The target is a tail assembly chaperone.

Target sequence: MADIRFDTGVQSFQINGGVSVEFNPTDSEFAKKLFSLFEELESRQHEYAKRAENETDPKKILDLADQFDTEIREKIDGIFGKPICTEVFRTNVMALANGLPVWANLMLAVIDEMDAGFDLEKTRLSPRVKQYTDRWAKRKR

Starting antibody Fv, numbered sequentially along each chain: VH: EVQLVESGGGLVKPGGSLKLSCAASGFFFSVWDMSWVRQTPEKRLELVAHIKAKNGKTYYPDTVKGRFTISRDNAKNTLYLQMSSLKSEDTAMYYCTRDNLGKDGIDYWGQGTTLTVSS VL: DIVMTQSHKFMSTSVGDRVSITCKASQDIDDELAWYQQRPGQSPKLLIYSASSRHTGVPDRFTGSGSGTDFTFTISSVQAEDLAVYYCQQDDSYLFTFGGGTKLEIK

Predicted structure:
């Protein structure tokens, strides 16, 4: 049986020197999923904040935090297709660093890496590959 | 939920100055690109100023360039528009707006604040 | 500057009818186009982005189509609350621009 081989452009990236994630940084469908997930999780975290402010029982507040942490971890692991959150986060994912929850810092770092990778690959494009990329890539001027 | 509340509008004489504010809540303000959009008495919508979240770069149409300055204070979740050398044609309802993240369009508009420039 | 033209300033229709509003860009903007509804006394509201994608919570009766320079916004079955001005907007540039608006009147 013949084996057709080609370069998929999928690259491996380490998260804080640990677990790796794999994606093609010029994949516009993956980028759309990242942006959509970010907005979804941002809304979910604000919902948590409102519910936690209205709750007086510390045990119920901790249970709510665990519920939202679990949901956020599942969504993030889902977009990467493997369980990375248990290795990446040593805290509840809603814990803050530099004014943002640590889950948001991860998502924004991946988005930044896609922006950088997309710019780099544009300088390497052959005419054949450029034809396909131009059809799918969008940039504001 | 998401809220954008403009303030600081009023009546100003030609040549005057005024600073608009927009208080934002319900989202991670520091992540989102923001704009000021005005609606003239003729009901035309015009971009006045745009500011990027990531690098802080600003963009202005020629009609206001050099007279208006957009800025943001991420610690206070507040967007500003400093206006100077005001003209009668600057009379409008001014909206604070949030750009759609990674998508086209403006996904949220404030209620607006009115600027009237008249002798 | 990219000029956005809405050829009809006013359109009149009845509840239950299908209505289409057009928008033309002065240059190719791919699908970088949004549609807004502004009801009397209210701020504009995003309905359609990327020419054809409905914003969250927007009813199925609102659709958008087109690419390049010619775009169409359609209400498949007009409701009484659809009385509003509809604006198109190009988002191909950070200096985005709007069409002049089309006022929909409900009989």
């Amino acid at each position: 049986m013949a084996d057709i081989r080609f370069d998929t452009g999928v690259q491996s990236f380490q998260i804080n020197g640990g677990v790796s994630v794999e994606f093609n940084p010029t994949d516009s469908e993956f980028a759309k999923k990242l942006f959509s997930l970010f907005e979804e999780l941002e809304s979910r975290q604000h919902e948590y904040a409102k519910r936690a402010e209205n709750e007086t029982d510390p045990k119920k507040i901790l249970d709510l935090a665990d519920q939202f942490d679990t949901e956020i971890r599942e969504k993030i692991d889902g977009i990467f297709g493997k369980p990375i959150c248990t290795e990446v986060f040593r805290t509840n994912v809603m814990a803050l660093a530099n004014g943002l929850p640590v889950w948001a810092n991860l998502m924004l770092a991946v988005i930044d890496e896609m922006d950088a990778g997309f710019d780099l690959e544009k300088t390497r494009l052959s005419p054949r590959v450029k034809q396909y990329t131009d059809r799918w890539a969008k940039r504001k001027r | 939920e998401v809220q954008l509340v403009e303030s600081g509008g009023g009546l100003v004489k030609p040549g005057g100055s005024l600073k608009l504010s927009c208080a934002a809540s319900g989202f991670f303000f520091s992540v989102w690109d923001m704009s000021w959009v005005r609606q003239t008495p003729e009901k035309r919508l015009e971009l006045v100023a745009h500011i990027k979240a990531k690098n802080g770069k600003t963009y202005y149409p020629d009609t206001v360039k050099g007279r208006f300055t957009i800025s943001r204070d991420n610690a206070k979740n507040t967007l500003y528009l400093q206006m100077s050398s005001l003209k009668s044609e600057d009379t409008a309802m001014y909206y604070c707006t949030r750009d759609n993240l990674g998508k086209d369009g403006i996904d949220y508009w404030g209620q607006g604040t009115t600027l009237t420039v008249s002798s | 500057d990219i000029v956005m033209t809405q050829s009809h300033k006013f359109m009149s229709t009845s509840v239950g009818d299908r209505v289409s509003i057009t928008c033309k860009a002065s240059q190719d903007i791919d699908d970088e186009l949004a549609w807004y509804q502004q009801r009397p006394g209210q701020s504009p509201k995003l309905l359609i982005y990327s020419a054809s994608s409905r914003h969250t919570g927007v009813p199925d009766r609102f659709t958008g189509s087109g690419s390049g320079t010619d775009f169409t916004f359609t209400i498949s079955s007009v409701q009484a609350e659809d009385l509003a001005v509809y604006y198109c907007q190009q988002d191909d540039s950070y200096l985005f621009t709007f069409g002049g608006g089309t006022k929909l009147e409900i009989k």

All structures and binding changes described here are a computational model's predictions, not experimental observations.

## Variant 1: light-chain H55A

Light-chain His55, in CDR-L2, makes no steady contact with the target. Replacing it with alanine is predicted to be neutral. Ala55 makes none either, so the ring appears to contribute little to the interface. The starting design remains the parent, the design on which each variant is built and against which it is judged.

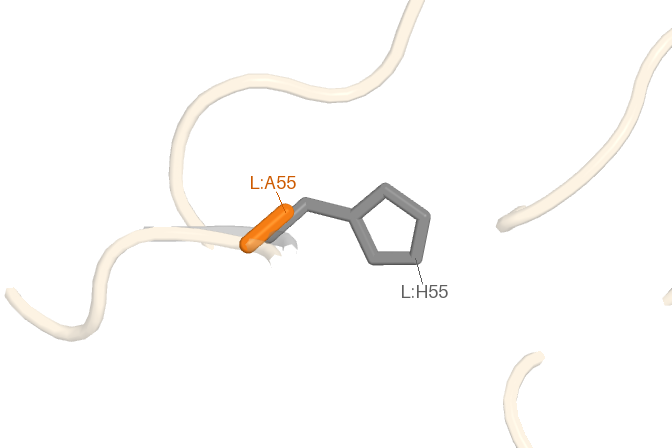
Light-chain H55A, with the old side chain gray and the new one orange; target residues, blue in close-ups, are too distant to appear here. Dashes in these pictures mark polar contacts in a single prediction; the text follows the consensus of the predictions, so the two can differ.

## Variant 2: heavy-chain D104N

This substitution removes the charge from heavy-chain Asp104, a CDR-H3 residue with no lasting target contact. Computed binding stays about level. Asn104 also finds no partner, which suggests the charge matters little in this pose. The parent is kept.

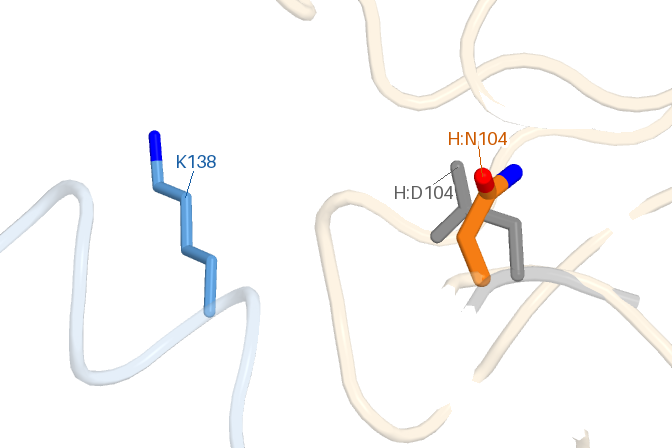
Heavy-chain D104N near target Lys138.

## Variant 3: heavy-chain K54S

Serine replaces heavy-chain Lys54 in CDR-H2, which forms salt bridges with target Asp112 and Asp115. Computed binding goes down sharply, and the variant cannot be placed reliably on the target. A short, neutral serine probably can neither reach the two carboxylates nor offset their charge. Lys54 stays.

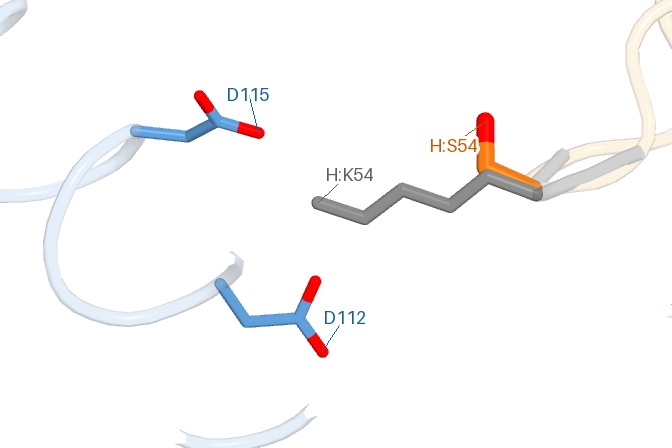
Heavy-chain K54S laid onto the parent's pose, with target Asp112 and Asp115.

## Variant 4: heavy-chain F27K / light-chain Y94L

Heavy-chain Phe27 in CDR-H1 makes a backbone hydrogen bond to target His46, while light-chain Tyr94 in CDR-L3 rests against target Lys140 and Arg141. Changing them to lysine and leucine is predicted to be strongly deleterious.

No well-defined complex emerges. Phe27 may help shape its loop, and leucine lacks the flat face that tyrosine offers to long basic side chains. Either loss could be responsible, and neither substitution is kept.

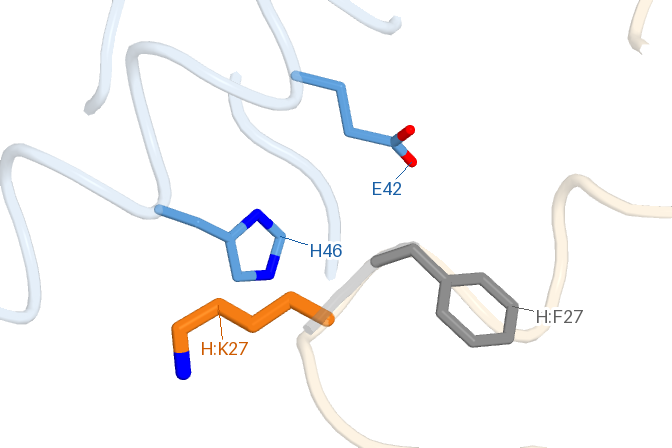
Heavy-chain F27K overlaid on the parent's pose, beside target Glu42 and His46.

## Variant 5: heavy-chain W32N

Heavy-chain Trp32 in CDR-H1 lies against target Glu39 and Glu42 and hydrogen-bonds to Glu42. With asparagine here, the variant is expected to be a much weaker binder, and its pose is uncertain. Asparagine can donate a hydrogen bond, but it likely lacks the reach and ring surface to both bond with Glu42 and pack against it. The parent is unchanged.

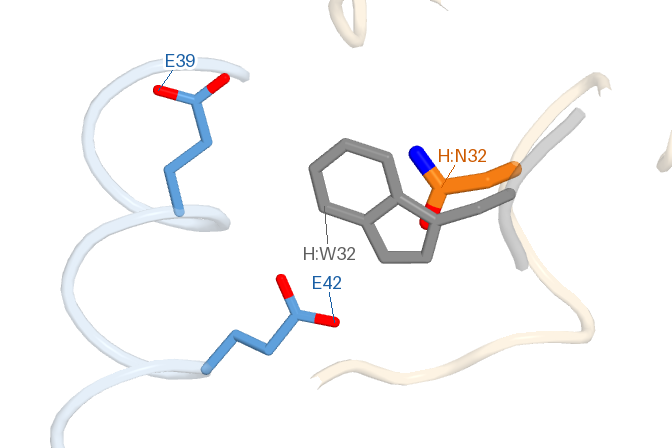
Heavy-chain W32N with target Glu39 and Glu42.

## Variant 6: heavy-chain F28E/S30Y

Both substitutions fall in CDR-H1. Heavy-chain Phe28 nestles among target Phe38, Glu42, His46, Leu100, Pro101 and Trp103, with a backbone hydrogen bond to Glu42. Heavy-chain Ser30 only grazes target Leu100. The pair is computed to be highly unfavorable and is dropped.

The new contacts cannot be assigned with confidence. Glutamate would put a negative charge in a largely hydrophobic pocket next to Glu42, a plausible cause, though crowding by the new tyrosine may also contribute.

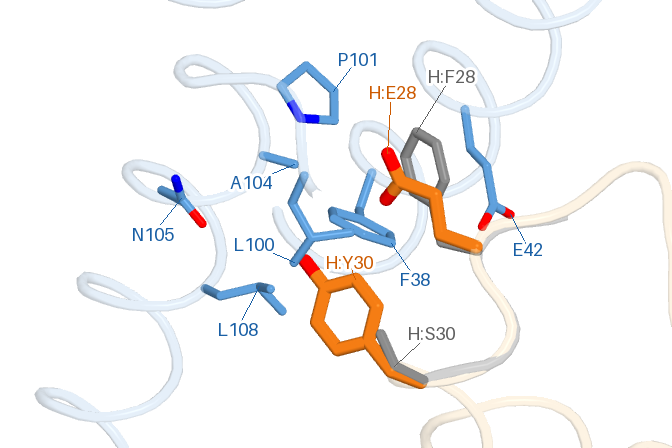
Heavy-chain F28E/S30Y on the parent's pose, with target Phe38, Glu42, Leu100, Pro101, Ala104, Asn105 and Leu108.

## Variant 7: heavy-chain R98S / light-chain D92K

Heavy-chain Arg98, at the base of CDR-H3, has marginal contact with target Glu42, and light-chain Asp92 in CDR-L3 forms a salt bridge with target Arg141. With serine and lysine in their places, computed binding goes down steeply.

The variant has no dependable pose. One substitution removes a positive charge near an acidic patch and the other sets one against an arginine, so both may spoil the charge matching. Their effects cannot be separated, and the parent stands.

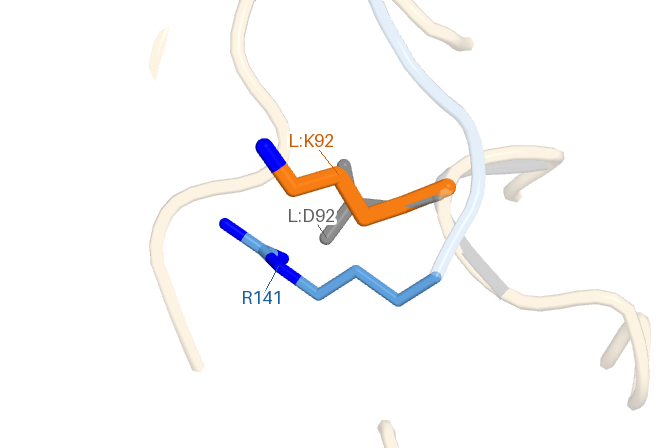
Light-chain D92K superimposed on the parent's pose, with target Arg141.

## Variant 8: heavy-chain N100D

Heavy-chain Asn100 in CDR-H3 just brushes target Glu39. Converting it to aspartate is predicted to be very harmful, leaving no trustworthy pose. The two side chains are nearly the same size, which points to repulsion from Glu39 or to the loss of an amide that supports the loop. Asn100 is retained.

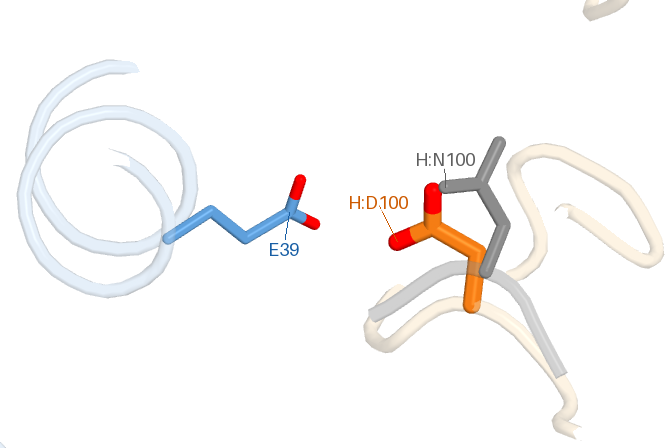
Heavy-chain N100D laid onto the parent's pose, next to target Glu39.

## Variant 9: heavy-chain N100D/L101Y

The same aspartate near target Glu39 now comes with tyrosine in place of heavy-chain Leu101, which sits against target Phe35, Phe38 and Glu39. This variant is expected to be a far weaker binder than the parent and is discarded.

Its placement on the target is unresolved. Because N100D alone causes a large predicted loss, the result shows only that tyrosine does not rescue it.

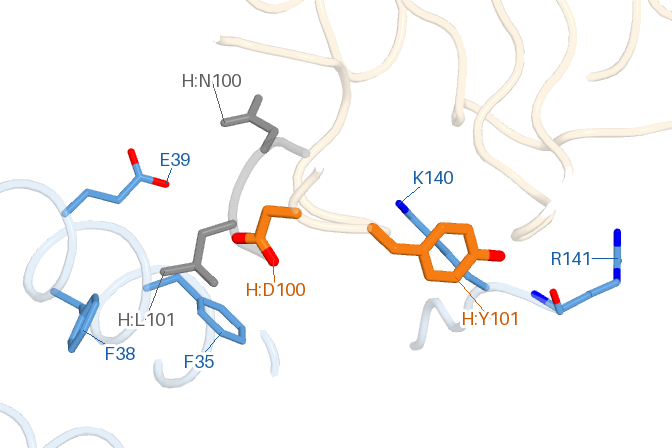
Heavy-chain N100D/L101Y on the parent's pose, with target Phe35, Phe38, Glu39, Lys140 and Arg141.

## Variant 10: light-chain D31Y

Light-chain Asp31 in CDR-L1 has no consistent contact with the target. Tyrosine here is predicted to be beneficial, and the variant becomes the parent.

Tyr31 makes only glancing contact with target Arg135, too little to explain the gain convincingly. One possibility is that removing a charge from this very acidic loop helps it settle.

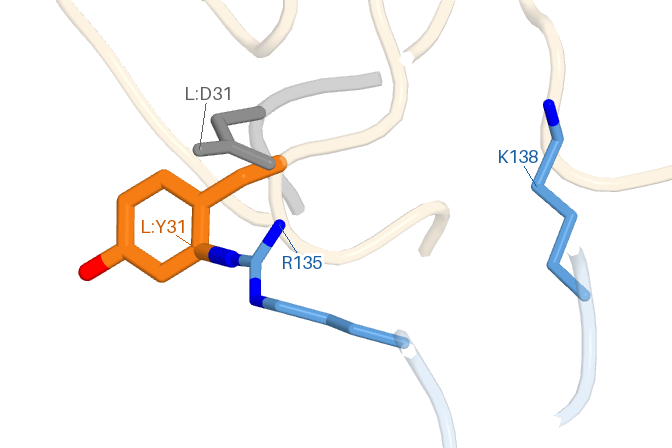
Light-chain D31Y with target Arg135 and Lys138.

## Variant 11: heavy-chain D107N

Heavy-chain Asp107 in CDR-H3 sits close to the like-charged target Glu39. Exchanging it for asparagine is predicted to be harmless, with no clear gain.

Asn107 hydrogen-bonds to Glu39, and heavy-chain Arg98 gains salt bridges with target Glu39 and Glu42, but heavy-chain Leu101 loses its packing against Glu39. These changes may roughly cancel. The parent keeps Asp107.

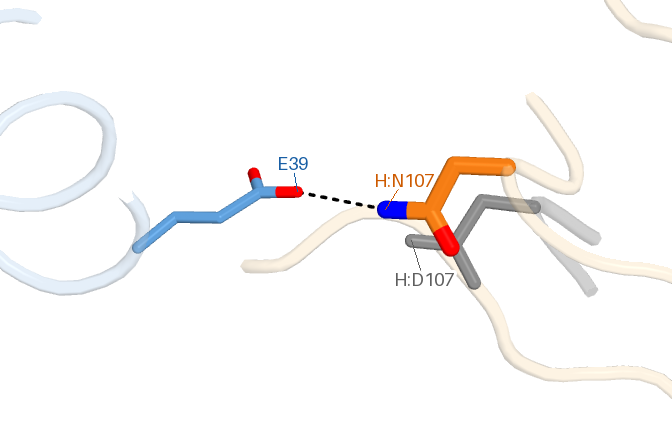
Heavy-chain D107N beside target Glu39.

## Variant 12: heavy-chain L101N

Asparagine replaces heavy-chain Leu101, the CDR-H3 residue lying against target Phe35, Phe38 and Glu39. The substitution is computed to be strongly unfavorable, and no convincing pose results. A polar amide is costly to strip of water and is probably a poor cover for two phenylalanine rings. The substitution is not carried forward.

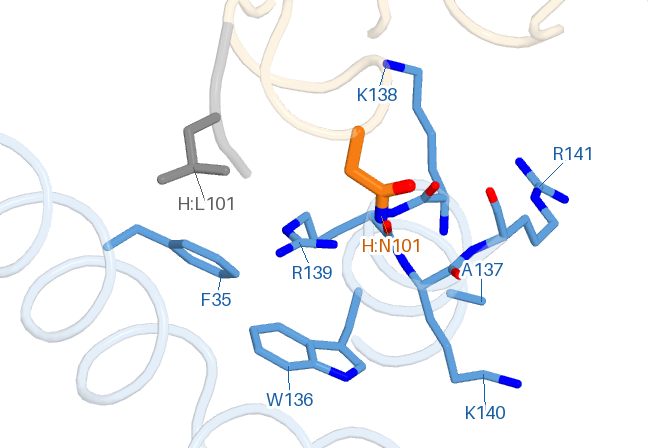
Heavy-chain L101N overlaid on the parent's pose, with target Phe35 and the stretch from Trp136 to Arg141.

## Variant 13: light-chain Y31Q

Light-chain Tyr31, in faint contact with target Arg135, becomes glutamine. The effect is predicted to be neutral.

Gln31 has no steady partner, although neighboring light-chain Asp30 now leans on Arg135. Since glutamine does about as well as tyrosine, the earlier gain may owe more to losing aspartate than to adding a ring. Tyr31 stays in the parent.

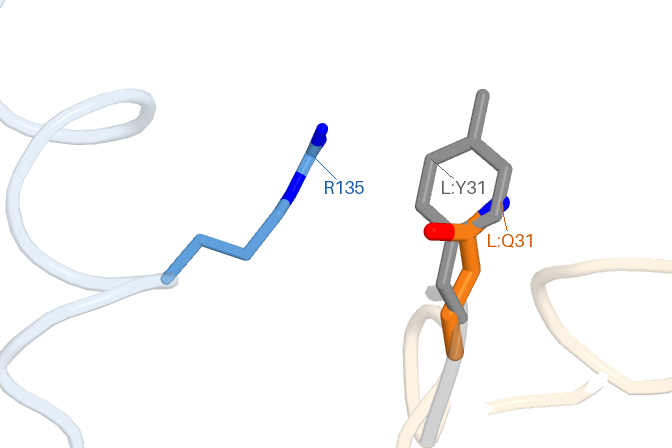
Light-chain Y31Q near target Arg135.

## Variant 14: heavy-chain M34L/L101F

Heavy-chain Met34 in CDR-H1, with no stable target contact, becomes leucine. Heavy-chain Leu101, against target Phe35, Phe38 and Glu39, becomes phenylalanine. Computed binding goes up, and both substitutions enter the parent.

Phe101 keeps those contacts and also reaches target Ile111, while Leu34 stays out of the interface. Fuller coverage of the hydrophobic patch is a likely explanation, but neither substitution is tested alone, so an indirect effect of Leu34 remains possible.

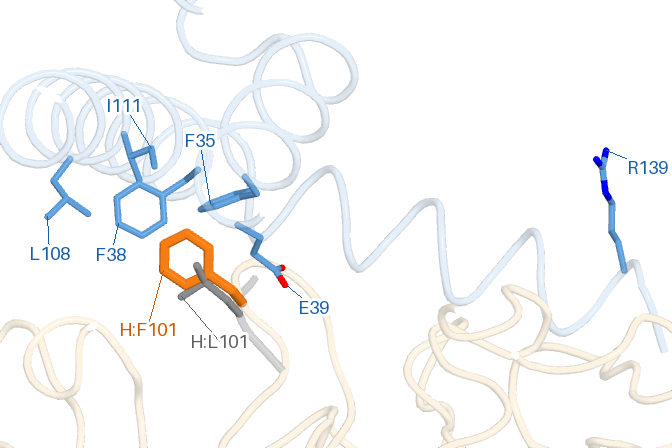
Heavy-chain L101F with target Phe35, Phe38, Glu39, Leu108, Ile111 and Arg139.

## Variant 15: heavy-chain W32H

Histidine replaces heavy-chain Trp32, which contacts target Glu39 and Glu42 and hydrogen-bonds to the latter. The substitution is predicted to be helpful and is kept.

His32 retains the hydrogen bond and packing with Glu42 but no longer lies against Glu39. Elsewhere, light-chain Glu32 gains a salt bridge with target Arg139, and light-chain Asp91 a backbone hydrogen bond to target Lys138. Unlike asparagine, histidine preserves a ring with a donor, and its smaller bulk may let the light chain sit more closely on the target.

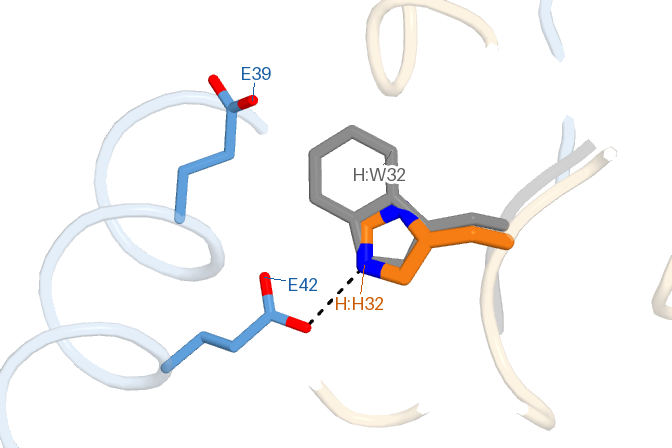
Heavy-chain W32H with target Glu39 and Glu42.

## What the predictions favor

The best design carries light-chain D31Y and heavy-chain W32H/M34L/L101F. It is expected to be a much stronger binder than the starting design, though its interface is modelled with only moderate confidence.

Final sequence: VH: EVQLVESGGGLVKPGGSLKLSCAASGFFFSVHDLSWVRQTPEKRLELVAHIKAKNGKTYYPDTVKGRFTISRDNAKNTLYLQMSSLKSEDTAMYYCTRDNFGKDGIDYWGQGTTLTVSS VL: DIVMTQSHKFMSTSVGDRVSITCKASQDIDYELAWYQQRPGQSPKLLIYSASSRHTGVPDRFTGSGSGTDFTFTISSVQAEDLAVYYCQQDDSYLFTFGGGTKLEIK

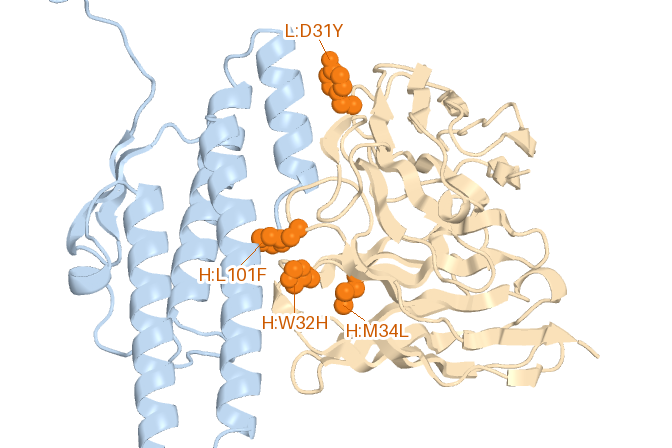
The final complex, with the target pale blue, the binder pale orange and the side chains that differ from the start as orange spheres.

The predictions favor hydrophobic side chains over the target's nonpolar surface. Heavy-chain Phe28 sits by target Phe38, Leu100, Pro101 and Trp103, with heavy-chain Val31 alongside. Heavy-chain position 101 suits leucine or, in the best design, phenylalanine against target Phe35 and Phe38. At heavy-chain position 32, a ring that hydrogen-bonds to target Glu42 is preferred, histidine over tryptophan.

Around this core, they favor complementary charges. Heavy-chain Lys54 pairs with target Asp112 and Asp115, and in the final model light-chain Asp30, Glu32 and Asp91 meet target Arg135, Arg139 and Lys138, respectively.

They argue against serine at heavy-chain position 54, asparagine at 32 or 101, and aspartate at 100 near target Glu39. Charging heavy-chain Phe27 or Phe28, or replacing heavy-chain Arg98 or light-chain Asp92 or Tyr94, also looks risky, though that evidence comes only from paired substitutions.